Interviewer: The target is olivetolic acid cyclase from Cannabis sativa: MAVKHLIVLKFKDEITEAQKEEFFKTYVNLVNIIPAMKDVYWGKDVTQKNKEEGYTHIVEVTFESVETIQDYIIHPAHVGFGDVYRSFWEKLLIFDYTPRK

The starting antibody Fv, with heavy (HC) and light (LC) chains each numbered sequentially, is: VH: EVQLVESGGGLVQPGGSLRLSCAASGFTLSNNRMNWVRQAPGKGLEWVGEILANENLKTTHYAESVKGRFTISRDDSKNSLYLQMNSLKTEDTAVYYCAREVVYDFRTGKPYNGEDPWGQGTTVTVSS VL: DIVMTQTPLSLSVTPGQPASISCKSSQSFLDLYFPIKLNWVLQKPGQSPQRLIYETSKRDSGVPDRFSGSGSGTDFTLKISRVEAEDVGVYYCMQTIDPMTFGQGTKLEIK

A model of the two together, with the target as the first chain:
Amino acid sequence: MAVKHLIVLKFKDEITEAQKEEFFKTYVNLVNIIPAMKDVYWGKDVTQKNKEEGYTHIVEVTFESVETIQDYIIHPAHVGFGDVYRSFWEKLLIFDYTPRK
Amino acid sequence: EVQLVESGGGLVQPGGSLRLSCAASGFTLSNNRMNWVRQAPGKGLEWVGEILANENLKTTHYAESVKGRFTISRDDSKNSLYLQMNSLKTEDTAVYYCAREVVYDFRTGKPYNGEDPWGQGTTVTVSS
Amino acid sequence: DIVMTQTPLSLSVTPGQPASISCKSSQSFLDLYFPIKLNWVLQKPGQSPQRLIYETSKRDSGVPDRFSGSGSGTDFTLKISRVEAEDVGVYYCMQTIDPMTFGQGTKLEIK
């Protein structure tokens, strides 16, 4: 069953818009390197109904299964992304779910 | 062969300044997260600060005890890392090490040049 | 900051006997979005630190197989199956998540 991996994030206050654009450009490109990743989308919160929580951006990645999420987590490119960019975020919320109608 | 060599230590009075250097060989320094770590006499290891890999605007972070006084920089043409220490205090007396952390190339998924050596260290003594 | 707590702080071991050093983190590394980067470092008397174990359980090149690392979550252990005289020094656990932090050190001596 396909699994959607959602990442809702808040950047640290000192992170500039240029740095955020670099962050997402680099993350999206991981789909070309990490076989487990299928499709990547991201966006900024456009309605801001959760403004007090501080989260501003969301990423969505599709995986073939929960097991392939583990393959992604330990993949060297994902680890390397983290080595560079983990200092950019203040907090994350992650949901992994199987879509249902 | 991967090597890190620290230099620039010495005796300095409180309030003084000193610049430490870390020369890297066997790898490209700018492709790696680099750290300064110190050890006061008879004490354990203490992180001082870091500079992230070059592709990311050369972001730096510092321990609270040195923030505002110490600055980390890098000269890619010399493959060298620097620690500028200003407003030195006696509690800054320590051996200072530079250290690489293994970083994967997120574009290829391959680690940069293997092992994470520690240098030999350079001694800074802050005393009246 | 993630606090790393080592026990014991001092260890006196008869040659040939096993030794075990515990390291506990103030935060679970399983709640982080990247693999655990817990290292073990040995500083022999009069020398600079040298890495023994990286990523919890991987031995560095040239490290004898009598050294092993294990653990997950908040609890990590370095074991030496048979202590030799050359193993004396101070052992530090360290995590390399932002920011890098170290345990207090465990001094290993031969009795």

Designer: Every structure and every effect on binding here is a computed prediction rather than a measurement.

Interviewer: What is the verdict on LC F34Q with P35W: tighter, looser or the same?

Designer: Looser, as predicted, so the starting design remains the template, the best so far. CDR-L1 trades an aromatic ring for an amide and a rigid proline for a bulky indole, but neither design docks reliably enough to show why that hurts.

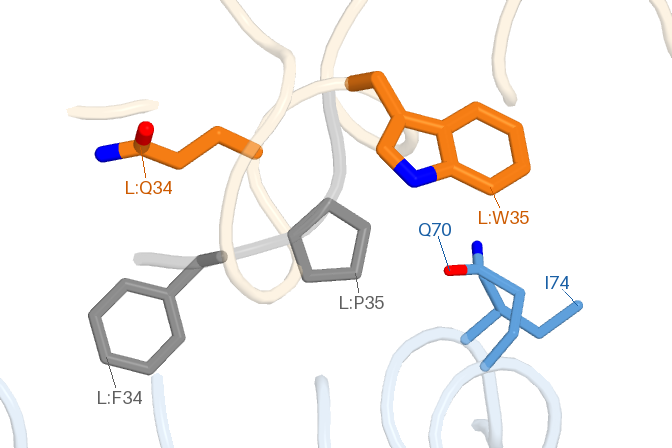
LC F34Q and P35W near target Gln70 and Ile74, with the old binder laid onto the new pose, old side chains gray, new ones orange and target residues blue. Dashes in these pictures mark polar contacts in a single prediction; the description keeps to bonds found in a majority of the models.

Interviewer: Does the mutant with HC Y104V, HC F106T and LC P35G gain binding?

Designer: No, it is predicted to lose binding. CDR-H3 gives up two aromatic rings and CDR-L1 gains a flexible glycine. With the pose uncertain, I cannot blame any contact.

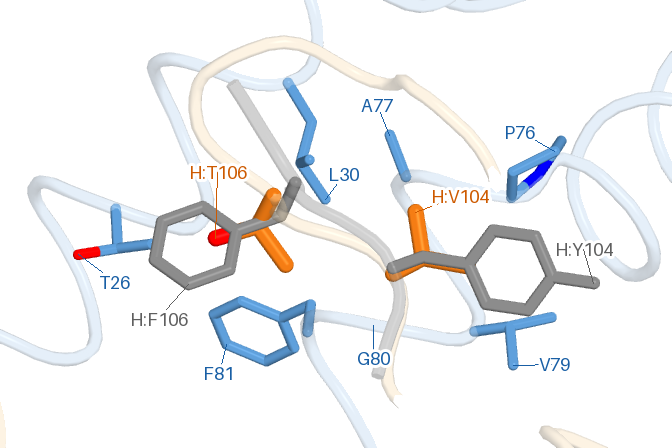
HC F106T and Y104V near target Thr26, Pro76, Val79 and Phe81.

Interviewer: Does HC E55Y tend to improve or spoil binding?

Designer: Neither, in the prediction. An aromatic ring replaces an acid in CDR-H2, and the binder still has no settled position.

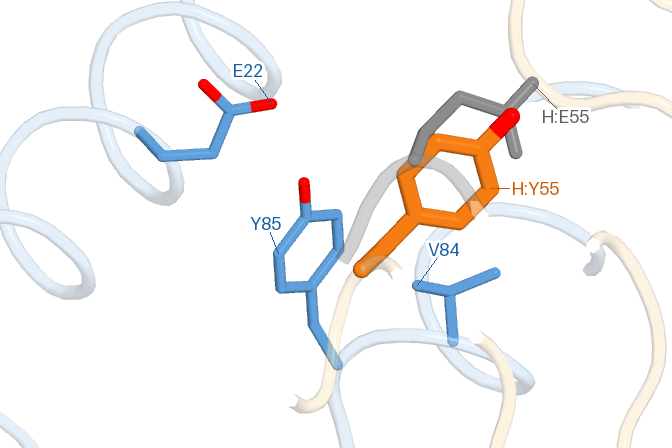
HC E55Y near target Glu22, Val84 and Tyr85.

Interviewer: With LC Y33V, P35L and I97Q, would binding get stronger?

Designer: No, it is expected to stay about the same. Two aliphatic side chains in CDR-L1 and an amide in CDR-L3 leave the docking unresolved.

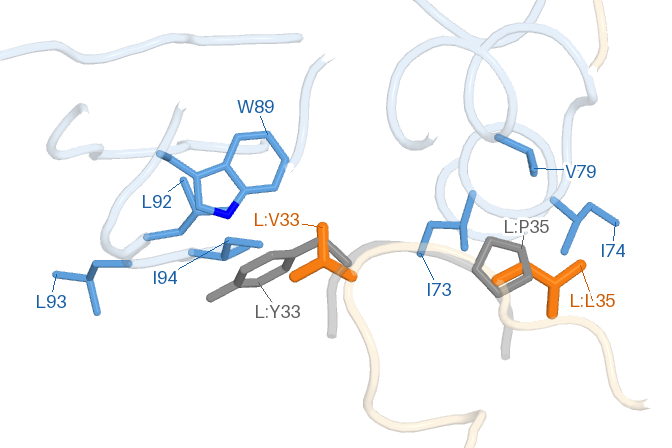
LC Y33V and P35L near target Ile73, Val79, Trp89 and Ile94.

Interviewer: How would you tag HC V102R with LC Y33E and I97D: better, worse or tie?

Designer: Far better in predicted binding, and it becomes the template. LC Glu33 hydrogen-bonds to target His5, Tyr72 and His78, polar partners suited to a carboxylate. LC Asp97 forms a salt bridge with target Arg86, while HC Arg102 in CDR-H3 only grazes target Asp83. The acids look the likelier contributors, though the three mutations arrive together.

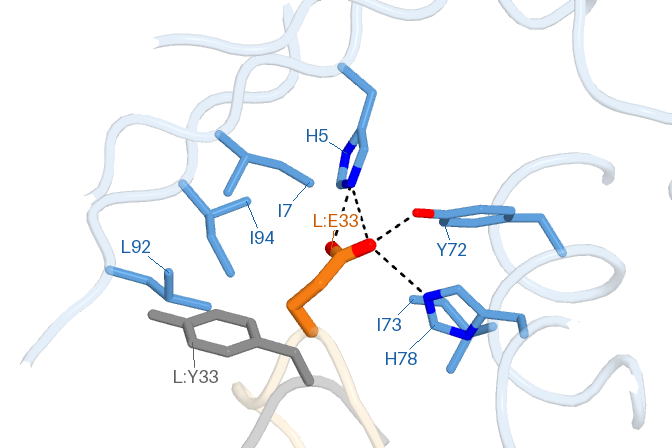
LC Y33E among target His5, Tyr72, His78 and Ile94.

Interviewer: Gain, loss or no change from HC R33D with LC P35I?

Designer: No real change is predicted. HC Asp33 in CDR-H1 removes a positive charge near target Arg86, and LC Ile35 rests against target Ile73 and Ile74. But the binder shifts and HC Tyr104 and Phe106 lose some packing, perhaps cancelling any benefit.

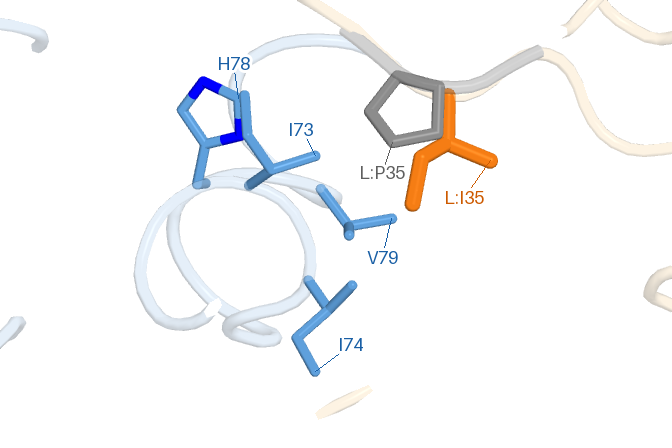
LC P35I near target Ile73, Ile74 and Val79.

Interviewer: Your verdict on LC I36V, K37Y and P99G?

Designer: About the same computed binding. In CDR-L1, Tyr37 gives up the lysine's salt bridge to target Asp83, while the other two positions make no steady contact. New HC packing against target Glu22, Asp83 and Phe88 may compensate.

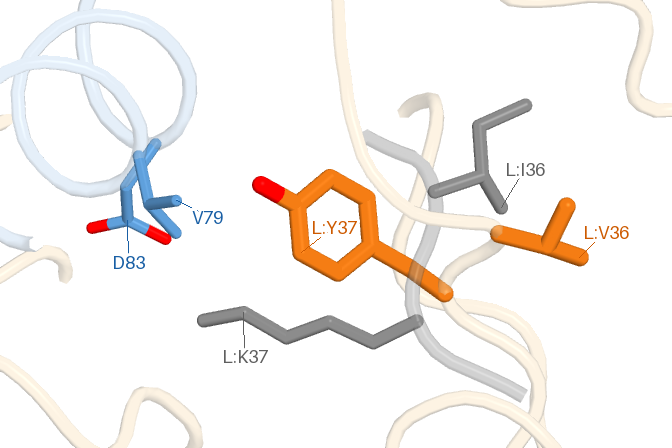
LC K37Y and I36V with target Val79 and Asp83.

Interviewer: Is LC E33Y with F34W a gain-of-binding mutant?

Designer: No, it is modelled as neutral. LC Tyr33 exchanges the glutamate's hydrogen bonds for one to target Asp96. LC Trp34 lies against target His78, Gly82 and Trp89 as phenylalanine does, so the rings seem to offer a comparable fit.

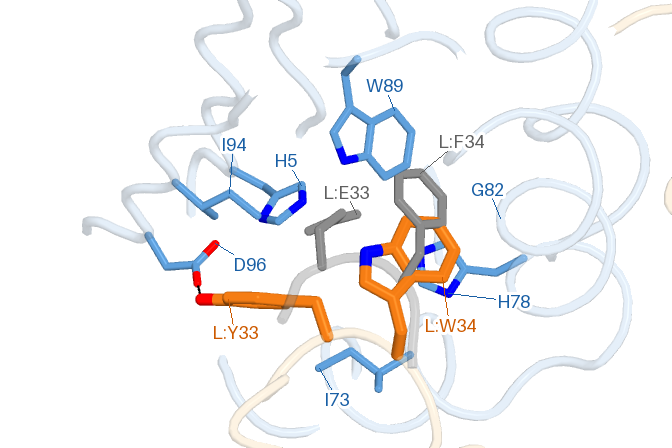
LC E33Y and F34W near target His5, His78, Trp89 and Asp96.

Interviewer: Do HC F106Q, HC G109Y and LC T96Q improve or spoil binding?

Designer: They seem to do neither in the model. HC Phe106 covers target Thr26, Gly80, Phe81, Val84 and Tyr85, whereas glutamine keeps only Val84. HC Tyr109, also in CDR-H3, may repay that by reaching target Leu30, Ile33 and Ala77. LC Gln96 in CDR-L3 finds no steady partner.

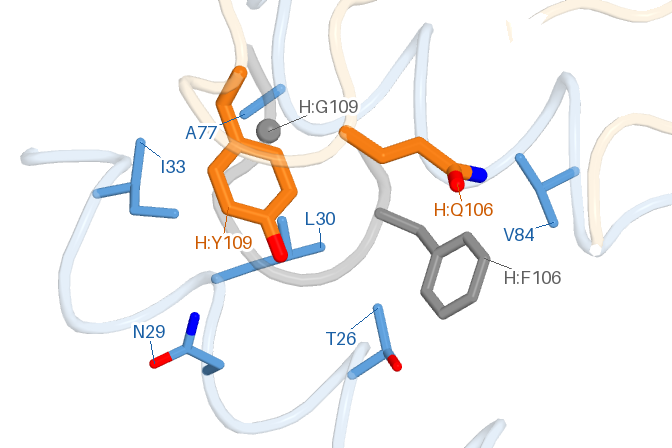
HC F106Q and G109Y near target Leu30, Ile33, Ala77 and Val84, with the old binder laid onto the new pose.

Interviewer: If the binder carried LC I36V alone, would binding strengthen?

Designer: Yes, it is predicted to, and the mutation joins the template. Neither side chain steadily touches the target, so direct contacts do not explain it. Elsewhere, HC Glu55 gains packing against target Val84 and HC Asn56 bonds to that residue's backbone, possibly an indirect effect of trimming CDR-L1.

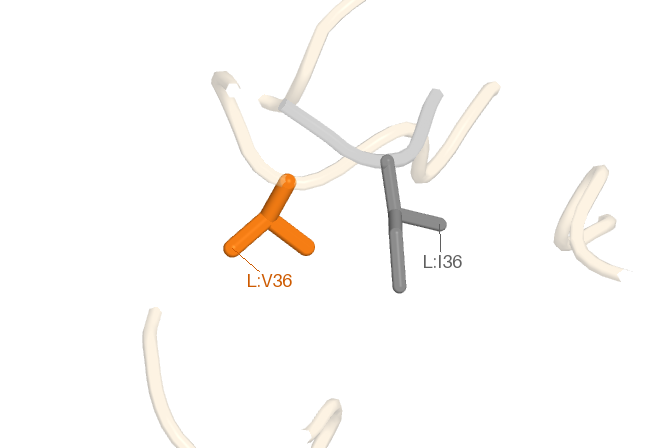
LC I36V, with no target residue close enough to draw.

Interviewer: Better, worse or tie for HC F106Y, HC R107K and LC E33Y?

Designer: Far worse, by prediction. In CDR-H3, Tyr106 retains most of its packing and Lys107 stays peripheral. LC Tyr33 still bonds to target Tyr72 and His78 but not His5, and LC Lys37 loses its salt bridge to target Asp83. Those losses may matter, although HC Arg33 takes over the bridge.

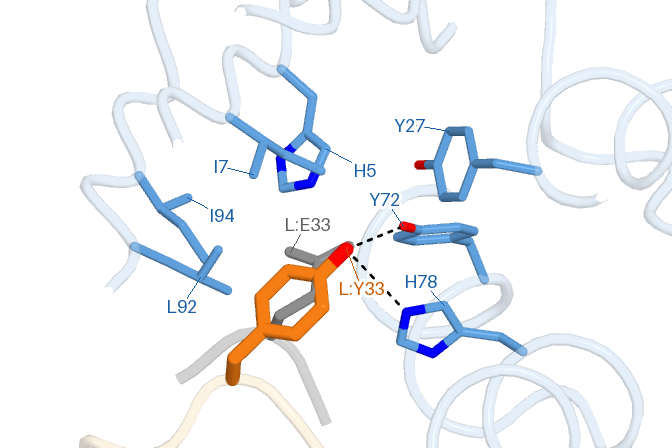
LC E33Y among target His5, Ile7, Tyr72 and His78.

Interviewer: Gain, loss or no change from HC R102Q with LC E33V?

Designer: A large predicted loss. The valine side chain cannot hydrogen-bond to target His5, Tyr72 or His78, a plausible cause. However, HC Gln102 also loses the arginine's contact with target Val84, and the whole binder moves.

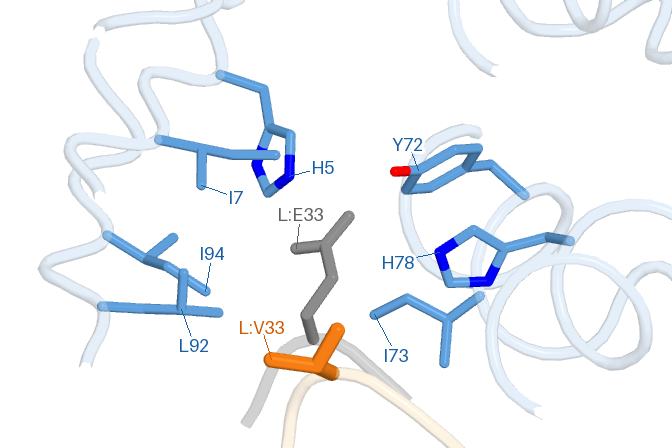
LC E33V near target His5, Tyr72, His78 and Ile94.

Interviewer: Tighter, looser or the same with HC E55K and LC K37H?

Designer: Looser in the model, with a shifted pose. HC Lys55 leaves target Val84 and Tyr85, and LC His37, shorter and mostly uncharged, drops the salt bridge to target Asp83. Either could be responsible.

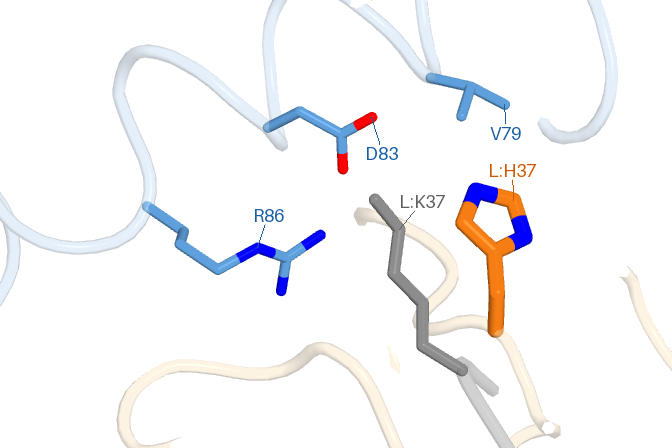
LC K37H near target Val79, Asp83 and Arg86.

Interviewer: Should LC E33Y with K37F count as gaining binding?

Designer: No, predicted binding falls sharply. LC Tyr33 packs broadly and bonds to target His5, Tyr27 and Tyr72, but LC Phe37 cannot pair with the charge on target Asp83. The binder shifts, and HC Glu55 and Asn56 release target Val84. Plentiful contacts at one position evidently do not ensure a better interface.

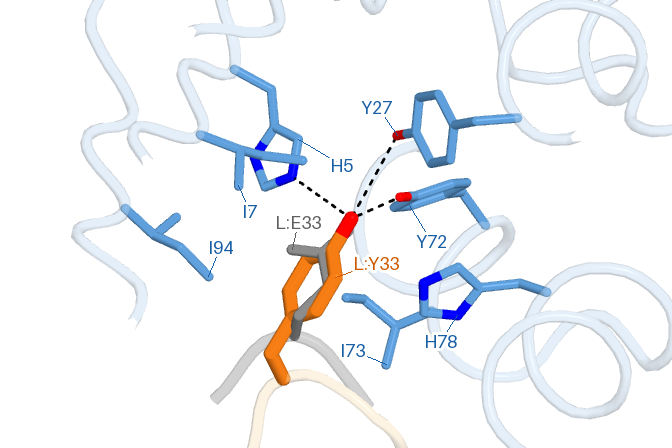
LC E33Y among target His5, Tyr27, Tyr72 and His78.

Interviewer: Do HC N31Y, HC L57Y and LC E33L improve binding or spoil it?

Designer: They are predicted to spoil it badly. LC Leu33 finds hydrophobic contact with target Trp89 and Ile94 but forfeits the glutamate's hydrogen bonds, probably a poor trade. HC Tyr57 in CDR-H2 adds packing against target Glu22 and Phe88 without rescuing the mutant, and HC Tyr31 in CDR-H1 has no steady contact.

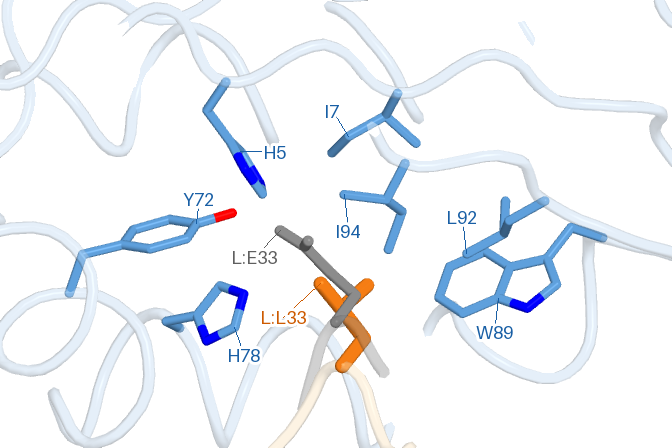
LC E33L near target His5, Tyr72, Trp89 and Ile94.

Interviewer: Would HC E55A make binding stronger?

Designer: No, it is expected to weaken. Alanine seems too short to keep the glutamate's packing against target Val84 and Tyr85. Lysine also loses that contact, so length alone is apparently not enough; the neutral tyrosine result comes from a template with no reliable pose.

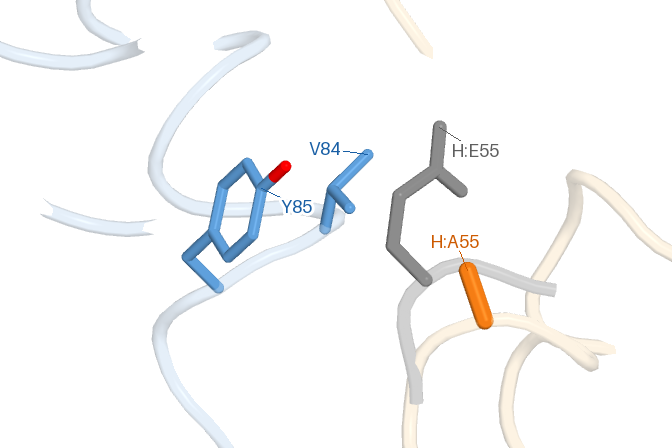
HC E55A beside target Val84 and Tyr85.

Interviewer: Which tag fits HC Y104I, HC T108L and LC L32F: better, worse or tie?

Designer: A computed tie. As the binder shifts, HC Ile104 meets target Gly80 instead of Pro76 and Val79. HC Leu108 in CDR-H3 and LC Phe32 in CDR-L1 make little or no contact, and CDR-H2 exchanges old partners for new ones, perhaps evenly.

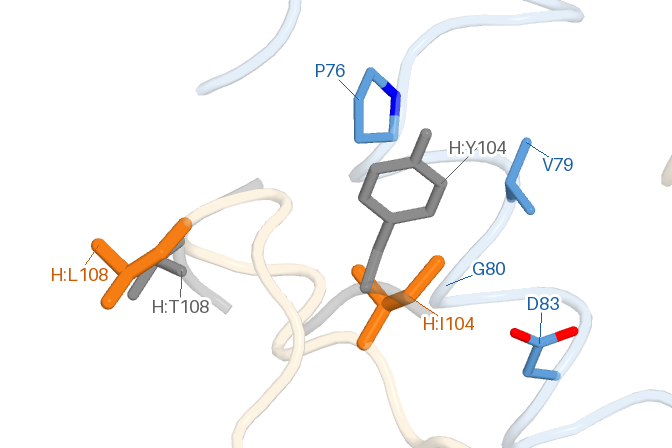
HC Y104I and T108L with target Pro76, Val79, Gly80 and Asp83.

Interviewer: Gain, loss or no change from HC R33K with P111W?

Designer: A large predicted gain, and both enter the template. In CDR-H3, Pro111 has no steady contact, whereas tryptophan lies across target Pro76, Val79 and Gly80, where glycine leaves room on the helix for a broad ring. HC Lys33 bonds to the backbone of target Asp83, a residue the arginine only brushes. The pose moves: HC Glu55 leaves target Val84, HC Leu52 settles against target Val84 and Phe88, and HC Glu50 bonds to target Ser87. Neither mutation can take sole credit.

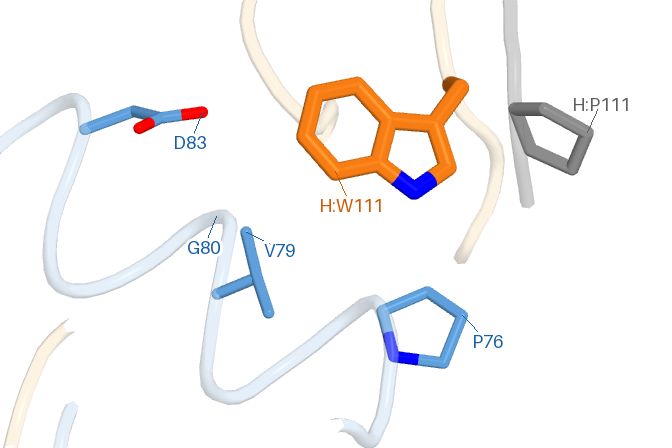
HC P111W near target Pro76, Val79, Gly80 and Asp83.

Interviewer: And the verdict on HC L57Q?

Designer: Looser, in the prediction, so leucine stays. It nestles against target Ala18, Gln19 and Glu22, while glutamine instead hydrogen-bonds to Glu22 and the Ala18 backbone. HC Leu52 and Phe106 also lose packing, which the new bonds apparently cannot repay.

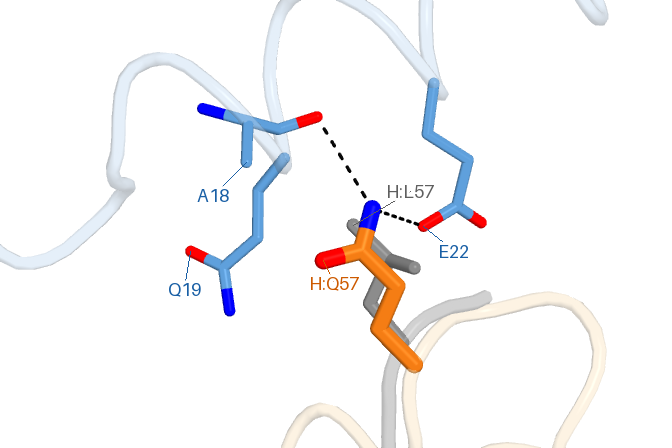
HC L57Q beside target Ala18, Gln19 and Glu22.

Interviewer: Which design is best overall?

Designer: The template carrying HC R33K, V102R and P111W with LC Y33E, I36V and I97D. It has a confidently modelled interface and is predicted to bind far better than the start: VH: EVQLVESGGGLVQPGGSLRLSCAASGFTLSNNKMNWVRQAPGKGLEWVGEILANENLKTTHYAESVKGRFTISRDDSKNSLYLQMNSLKTEDTAVYYCARERVYDFRTGKWYNGEDPWGQGTTVTVSS VL: DIVMTQTPLSLSVTPGQPASISCKSSQSFLDLEFPVKLNWVLQKPGQSPQRLIYETSKRDSGVPDRFSGSGSGTDFTLKISRVEAEDVGVYYCMQTDDPMTFGQGTKLEIK

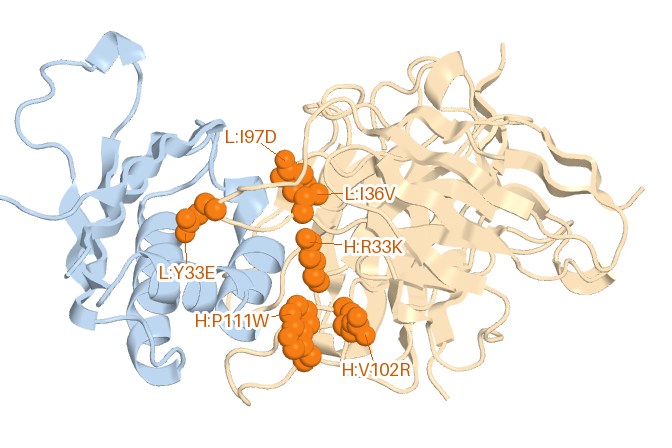
The whole final complex, with the target pale blue, the binder pale orange and side chains that differ from the start as orange spheres.

Interviewer: What does this target want from a binder?

Designer: The predictions favor polar anchors on the light chain. LC Glu33 bonds to target His5, Tyr72 and His78, while LC Lys37, Asp97 and Asp98 pair with target Asp83, Arg86 and Lys12, respectively. Valine is preferred to isoleucine at LC 36, apparently indirectly.

They also favor aromatic cover along the target's helical stretch from Pro76 to Val84, supplied by HC Tyr104, Phe106 and Trp111 and LC Phe34, although some of these rings can be replaced when contacts form elsewhere. HC Lys33 adds a backbone hydrogen bond. HC Leu52 provides nonpolar packing against target Val84 and Phe88, as HC Leu57 does around target Ala18.

The predictions argue against glutamine at HC 57, and against alanine at HC 55 while that position touches the target. Aliphatic residues at LC 33 and the removal of LC Lys37 look risky, and tyrosine at LC 33 at best ties with glutamate, though those lessons all come from mutants with several changes.